Nanobody variants against an Alcaligenaceae endonuclease

Target, an endonuclease from Alcaligenaceae: MTEATALTLVLPWPDMRLMPNRKNGRHWGGVQSAKEQARRDGRVVAAVELGRRRFIGGDRVPVKVTFMSPDRRGRDLDNLLACIKPQIDGIAKALGIDDRRFRPLVVDDGVDPAKRGYLKIEVGEL

Starting nanobody, numbered sequentially along the chain: QVQLVETGGGLVQPGGSLRLSCTASGFPFGYLRMNWVRQAPGKGLEWLSSISPLGDEKTYADSVKGRFTISRDNAKNTLYLQMNSLQPDDTAVYFCARGPLSEDGRLVDYWGQGTQVTVSS

Folding the sequences together gives this model.
């Protein structure tokens, strides 16, 4: 009935099977399954948060991704970003927009005090 | 398959308390906003309370503010509603529901079977 121009989403920490590992250049059935689950998670969470509203975005839809780490181990941010492509694809599908419109992309990190690990993804205008 | 199962309803005297539970399965519970709504006999749905995915933001309808407390345990996929100072007007079927907060009351996209709360002398 109404329209939405911004959403804040919480998504599962990336599945480590999706990590771009140069020493592991093969595709396993587990990797494809992990990608499919990640797409579903992105789609389901975005669709539920959007509810019955239509998402309204312009040519550029800002996205901020905050990786809330489950521990204090150092992690390569580039690798984490690579892991979340399927979740981003799922979000785009739920919002009915082409994910190439997700611009600018802002990335940050932090530590989850509950040690679960999660992503915070903010989509749309301030 | 998505399931939401409410428990903890029952018959209580005015001024009494009840704690409702809602167990979720089939979806990423810890990553979604959850709500309590109720439906009194012959009435429409009334939104009561909402809690953010992380549990750090809670909101309440004016009719229950101060008497009801929403909480969640993401490790157990369970949503709770502590209801105190119950009055006959609180008699209704109570549902947990997932979805965004909405002022028009159309926020939910899925809810459970409900649990009956009856407040009577």
């Amino acid at each position: 009935m109404t329209e939405a121009t911004a959403l804040t989403l919480v998504l599962p920490w990336p599945d480590m099977r999706l990590m771009p590992n140069r020493k592991n250049g093969r595709h396993w059935g587990g990797v494809q399954s992990a990608k499919e689950q990640a797409r579903r998670d992105g789609r389901v969470v975005a669709a539920v948060e959007l509810g019955r509203r239509r998402f309204i975005g312009g040519d550029r839809v800002p996205v901020k991704v905050t990786f809330m780490s489950p521990d204090r181990r150092g992690r390569d941010l580039d690798n984490l970003l690579a892991c979340i492509k399927p979740q981003i694809d799922g979000i785009a599908k739920a919002l009915g927009i082409d994910d190439r419109r997700f611009r600018p992309l802002v990335v940050d990190d932090g530590v989850d005090p509950a040690k679960r690990g999660y992503l915070k993804i903010e989509v749309g205008e301030l | 398959q998505v399931q939401l199962v409410e428990t903890g309803g029952g018959l209580v005297q005015p001024g009494g308390s009840l704690r409702l539970s809602c167990t979720a399965s089939g979806f990423p519970f810890g990553y979604l906003r959850m709500n309590w709504v109720r439906q009194a006999p012959g009435k429409g749905l009334e939104w009561l309370s909402s809690i953010s995915p992380l549990g750090d933001e809670k909101t309440y309808a004016d009719s229950v503010k101060g008497r009801f407390t929403i909480s969640r345990d993401n490790a157990k996929n369970t949503l709770y509603l502590q209801m105190n100072s119950l009055q006959p007007d609180d008699t209704a079927v109570y549902f947990c529901a997932r979805g965004p907060l909405s002022e028009d009351g159309r926020l939910v996209d899925y809810w459970g079977q409900g649990t009956q709360v009856t407040v009577s002398s």

All structures and outcomes here were computed, and none was checked by experiment.

In the first trial, Leu32Tyr, the predicted interaction with the target was greatly weakened. Leu32, in the binder's CDR1, had rested against Val45 and Val48 on a target helix, whereas the tyrosine variant could not be placed reliably. A long, hydroxyl-tipped ring may have been too bulky for this small hydrophobic patch. The starting design remained the baseline, the best design so far.

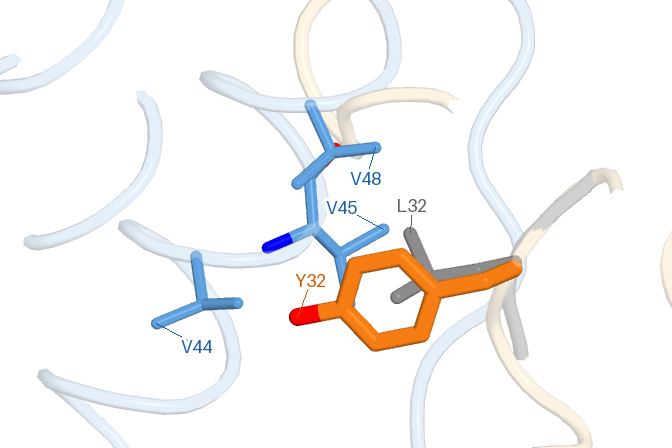
Leu32Tyr overlaid on the earlier pose, with the old side chain in gray, the new one in orange, and target Val44, Val45 and Val48 in blue. Only one of the repeated predictions is pictured each time, with dashes for its possible hydrogen bonds; the discussion ignores those that don't recur across predictions.

Applied to this binder, Leu32Ile + Ser52Asn + Leu107Asp was predicted to be beneficial for binding. Ile32 kept the packing against target Val45 and Val48, and binder position 52, in CDR2, made no lasting contact before or after. In CDR3, where Leu107 had not engaged the target, Asp107 formed a salt bridge with target Arg52. The new charge pair was a plausible contributor, but this trial could not separate the replacements. All three entered the baseline.

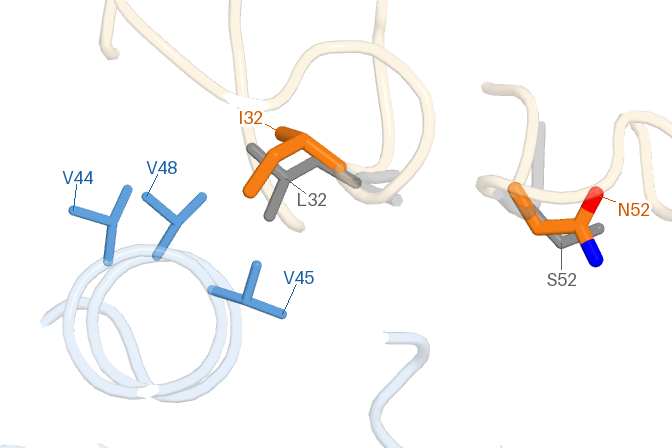
Leu32Ile and Ser52Asn, shown with target Val44, Val45 and Val48.

The computed binding outcome for Tyr31Asp, compared with the baseline, was a large loss. The CDR1 tyrosine had lain across target Val10, Leu11 and Pro12, where a strand runs into a loop. With aspartate, no dependable binding mode emerged. A short, charged side chain was probably a poor cover for this nonpolar surface, and Tyr31 stayed.

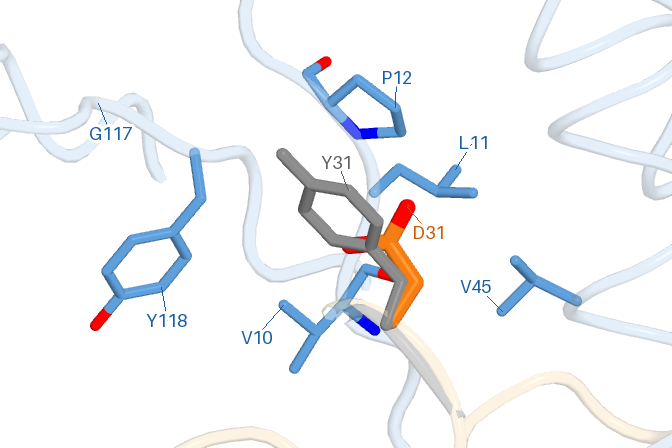
Tyr31Asp overlaid on the earlier pose, with target residues including Val10, Leu11 and Pro12.

The Ile32Leu variant was predicted to lose affinity for the target. Either side chain touched target Val45 and Val48, but with leucine, binder Pro28 lost its contact with target Val44 while binder Pro100 gained one with target Gly51. This reversal isolated one of the earlier replacements and supported keeping isoleucine, whose branch near the backbone may have seated CDR1 better on the helix.

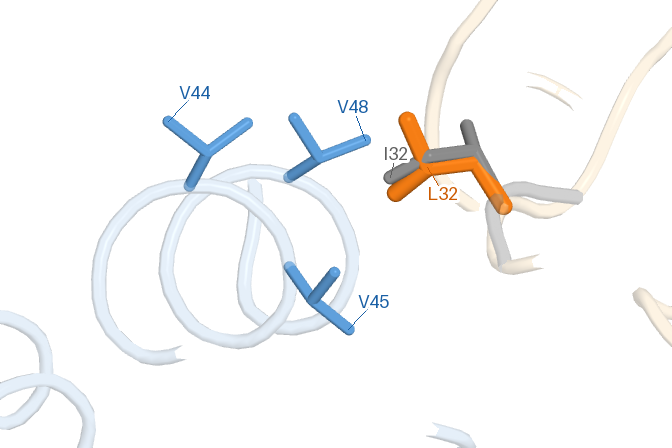
Ile32Leu beside target Val44, Val45 and Val48.

In the modelled complex, the Asp104Leu variant bound about as favorably as the baseline. Neither residue at this CDR3 position held a consistent contact with the target, which may explain why exchanging a charge for a hydrophobic group mattered so little. Asp104 was retained.

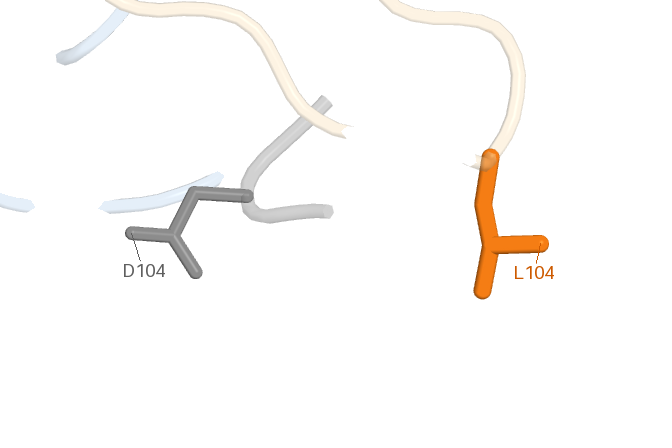
Asp104Leu, with the old binder overlaid on the new pose and no target residue near enough to draw.

In the Val108Phe variant, the predicted interaction was strengthened. Neither side chain at this CDR3 position engaged the target, but contacts appeared elsewhere: binder Arg33 formed a salt bridge with target Glu49, binder Leu54 met target Val10, and binder Pro100 met target Gly51. The larger ring may have acted indirectly by adjusting how the binding loops sat. Phe108 joined the baseline.

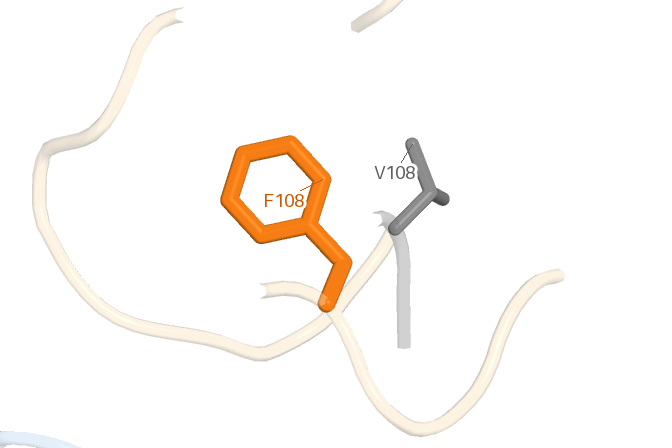
Val108Phe, with no target residue within drawing range.

Tyr31Asn was predicted to be strongly detrimental to binding. Asparagine still touched target Val10, Leu11 and Pro12 and added a hydrogen bond to the Val10 backbone, but it lost the contact that tyrosine made with target Arg116 in this baseline. The hydrogen bond apparently could not make up for the broad face of an aromatic ring, and the variant was set aside.

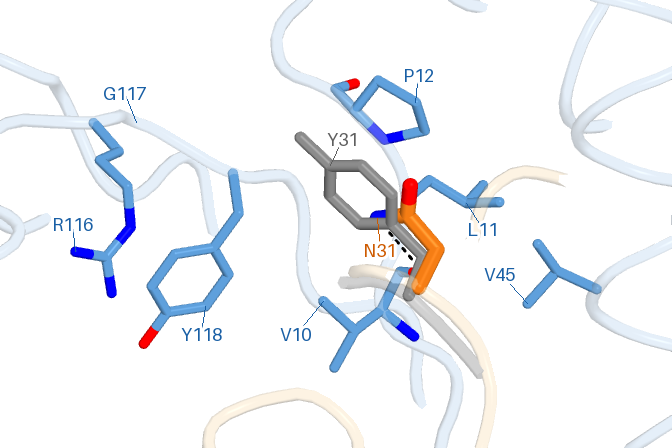
Tyr31Asn among target residues including Val10, Leu11, Pro12 and Arg116.

Against the baseline, the computed outcome for Gly30Asp + Arg33Glu + Arg106Asp was a heavy loss. In CDR1, the Gly30 backbone had hydrogen-bonded to target Arg116 and Arg33 had paired with target Glu49, while Arg106 in CDR3 had sat near the similarly charged target Arg52. The variant had no trustworthy placement. An acid facing target Glu49 could have been repulsive, although no single replacement could be blamed, and none was kept.

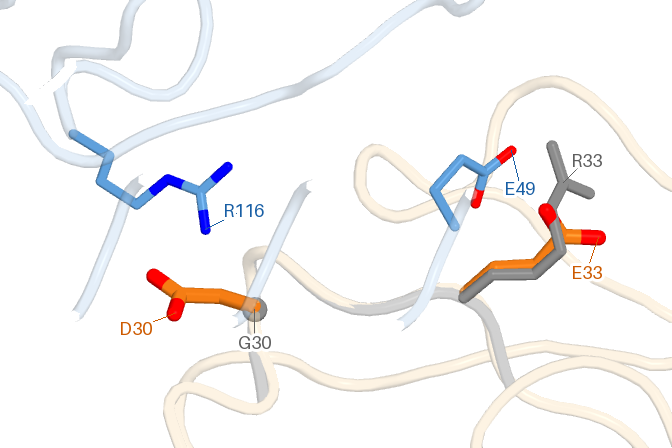
Arg33Glu and Gly30Asp overlaid on the earlier pose, with target Glu49 and Arg116.

The Pro53Asn variant was expected to lose much of its affinity. Binder Pro53, in CDR2, had leaned on target Val10, and with asparagine the arrangement of the complex became uncertain. Proline offers both a nonpolar ring and a constrained backbone, either of which may have mattered, and it stayed in place.

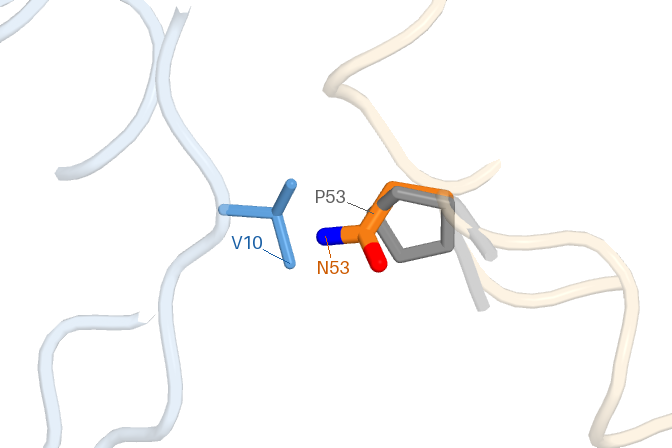
Pro53Asn next to target Val10.

As modelled, Gly99Ala + Arg106Asn + Asp107Glu bound far less favorably than the baseline. Among these CDR3 residues, Ala99 only grazed target Val48, as glycine had. Asn106 removed a positive charge from beside target Arg52, and Glu107 made a salt bridge to that arginine, which Asp107 merely touched in this baseline. These seemingly helpful contacts did not explain the loss. The baseline was unchanged.

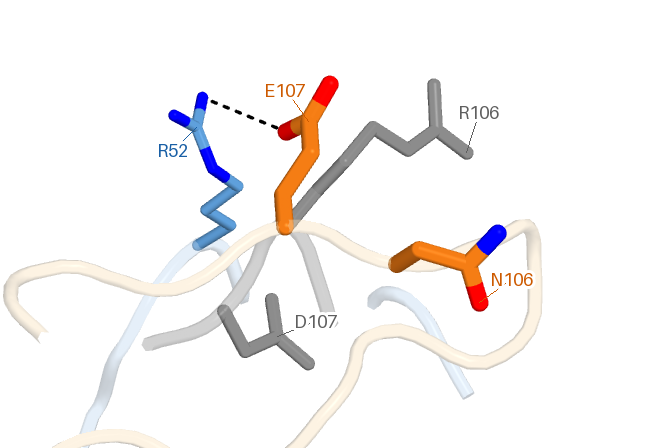
Asp107Glu and Arg106Asn with target Arg52, the old binder overlaid on the new pose.

With Tyr31Glu, the computed interaction was severely weakened. The tyrosine's contacts with target Val10, Leu11, Pro12 and Arg116 gave way to a complex with no well-defined geometry. Glutamate reaches farther than aspartate, but it probably posed the same problem of burying a charge on a largely nonpolar patch. It was not adopted.

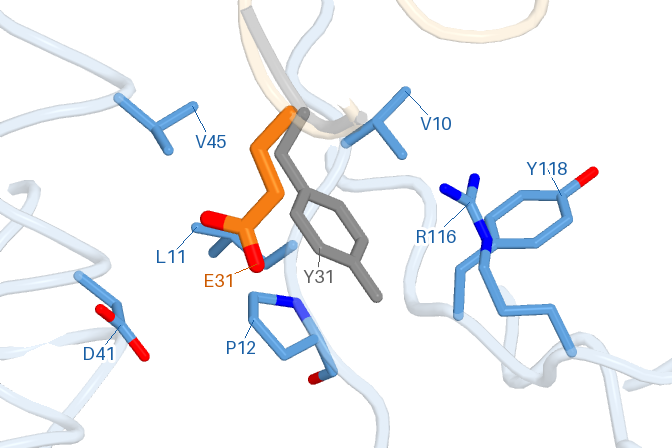
Tyr31Glu overlaid on the earlier pose, with target residues including Val10, Leu11, Pro12 and Arg116.

Applied to the baseline, Gly30Arg + Tyr31Ile + Arg106Ser was predicted to be very harmful to binding. No reliable complex was obtained. Serine removed the binder's positive charge near target Arg52, but the variant also lost the ring at position 31 and put an arginine where glycine had bonded to target Arg116. Either CDR1 change might have been responsible, and the whole set was dropped.

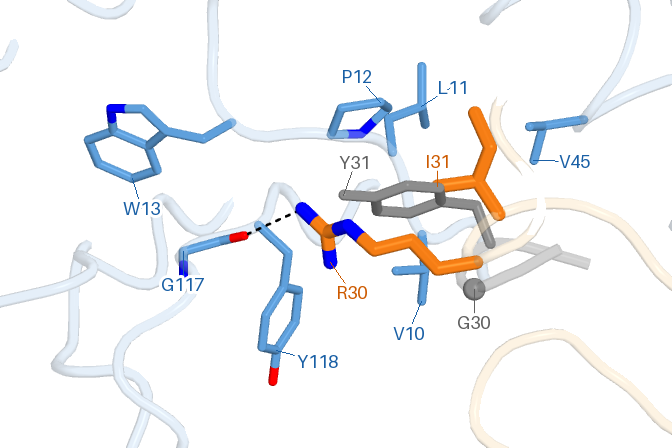
Tyr31Ile and Gly30Arg, with target residues including Val10, Leu11, Pro12 and Tyr118.

For Arg98Lys, the predicted binding outcome relative to the baseline was a large loss. Arg98, in CDR3, had brushed target Val44 and Val48, while lysine brushed only Val48, and binder Arg106 no longer lay near target Arg52. Such small changes hardly accounted for the result. Since the charge was conserved, arginine's shape or hydrogen bonding may have supported the loop. Arg98 was kept.

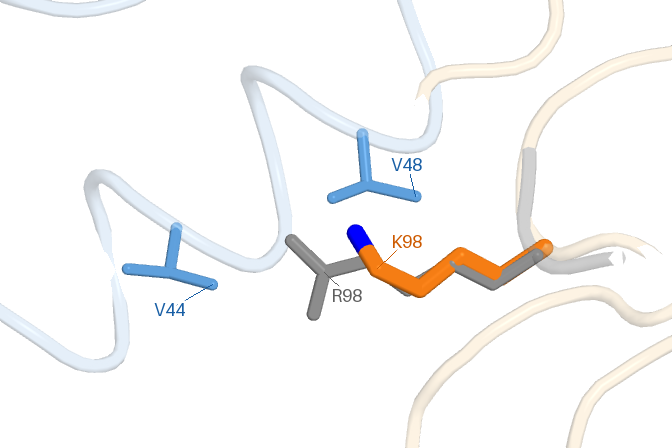
Arg98Lys with target Val44 and Val48.

The Tyr31Trp variant was predicted to lose affinity. Tryptophan preserved the contacts with target Val10, Leu11, Pro12 and Arg116 and also reached target Tyr118, while binder Arg106 moved away from target Arg52. The loss was milder than with aspartate, asparagine or glutamate, suggesting that an aromatic ring suited the site but that tyrosine fitted it better. Tyr31 remained.

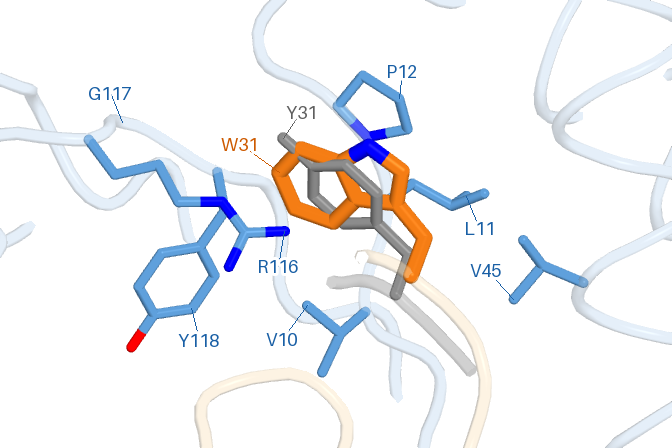
Tyr31Trp among target residues including Val10, Pro12, Arg116 and Tyr118.

In the calculations, Tyr31Phe + Arg33Ile + Gly99Ile bound much less favorably than the baseline. The variant, which found no convincing position on the target, lacked both the tyrosine hydroxyl and the charge that had paired with target Glu49, and it added bulk near target Val48. It was discarded without showing whether phenylalanine alone would have been tolerated.

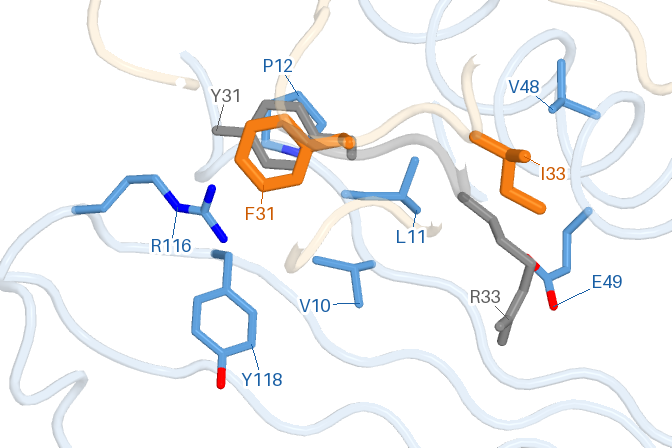
Tyr31Phe and Arg33Ile, with target residues including Val10, Pro12, Val48 and Glu49.

In the Gly30Asp + Arg33Tyr + Arg106Gly variant, the modelled interaction was greatly weakened. The original residues had faced target Arg116, Glu49 and Arg52, respectively, and the new complex was too uncertain for contacts to be assigned. Every variant lacking binder Arg33 had fared badly, consistent with a useful salt bridge, though each carried other replacements too. The baseline stood.

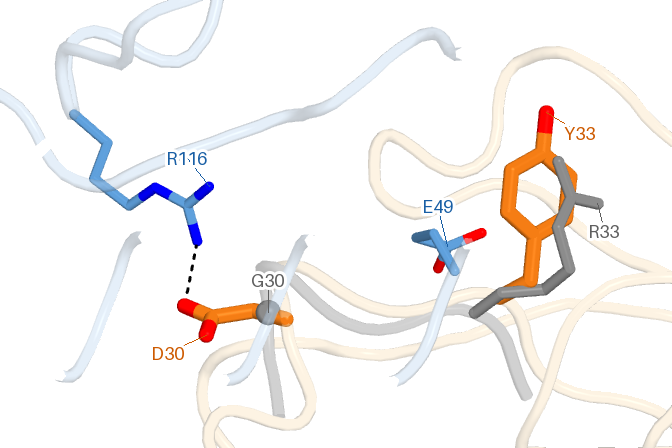
Arg33Tyr and Gly30Asp with target Glu49 and Arg116.

Pro100Glu was predicted to be highly detrimental to binding. The CDR3 proline had nestled against target Glu49 and Gly51. Glutamate still touched Glu49 but brought a negative charge up to it, while binder Ile32 lost contact with target Val45 and binder Arg106 left the vicinity of target Arg52. Repulsion and a looser loop may together have shifted the binder, and Pro100 was retained.

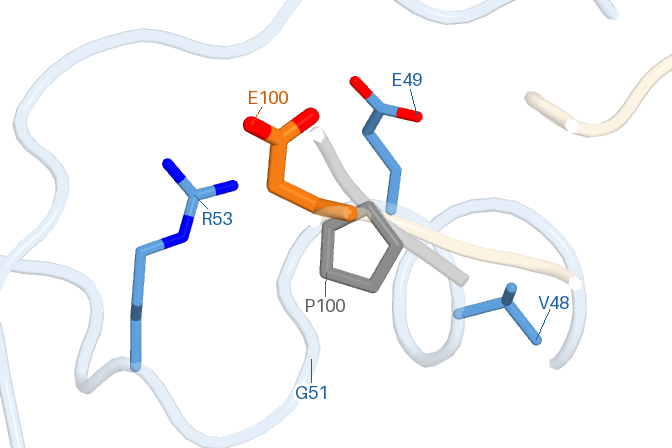
Pro100Glu with target Val48, Glu49, Gly51 and Arg53.

The computed binding outcome for Gly105Ile, set against the baseline, was a gain. Neither residue made a persistent contact with the target, so direct packing did not explain it. Replacing a flexible glycine with a branched residue may have narrowed the shapes available to CDR3. Ile105 was carried forward.

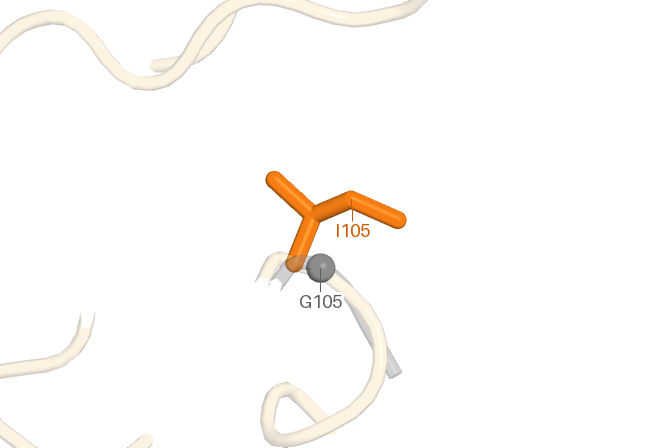
Gly105Ile, with no target residue close enough to be shown.

The best design overall carried Leu32Ile + Ser52Asn + Gly105Ile + Leu107Asp + Val108Phe. It was predicted to bind far better than the starting design, and its interface was modelled with confidence.

Final sequence: QVQLVETGGGLVQPGGSLRLSCTASGFPFGYIRMNWVRQAPGKGLEWLSSINPLGDEKTYADSVKGRFTISRDNAKNTLYLQMNSLQPDDTAVYFCARGPLSEDIRDFDYWGQGTQVTVSS

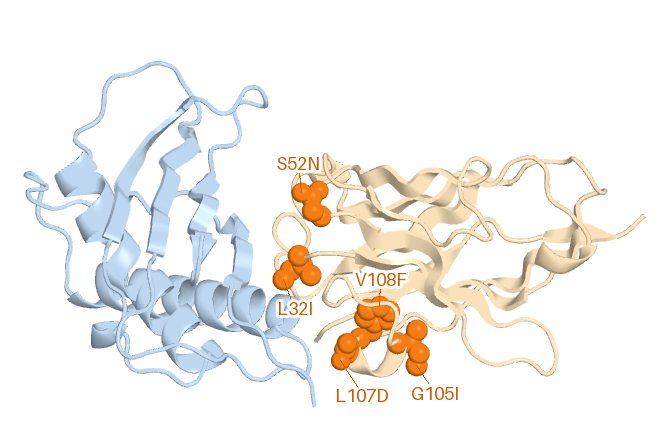
The whole final complex, with the target in pale blue, the binder in pale orange and the side chains that differ from the start as orange spheres.

Taken together, the predictions favored a binder that covered two nonpolar patches with well-fitted side chains. On the patch around target Val10, Leu11 and Pro12, they preferred tyrosine at binder position 31. Alongside it, binder Pro53 and Leu54 lay on target Val10, Leu54 also reached target Tyr118, and the backbone of binder Gly30 bonded to target Arg116. On the helical patch of target Val44, Val45 and Val48, they preferred isoleucine at binder position 32 and arginine over lysine at 98, with proline at 100 against target Glu49 and Gly51.

Around these patches, the favored design had complementary charges, pairing binder Arg33 with target Glu49 and binder Asp104 and Asp107 with target Arg52, although Asp104 had been dispensable in an earlier baseline. The predictions also favored the bulky hydrophobic residues Ile105 and Phe108 in CDR3, despite their lack of steady target contact. They argued against acidic or small polar residues at binder position 31 and, less strongly, tryptophan there, as well as tyrosine at 32, asparagine at 53 and an acid at 100 facing target Glu49.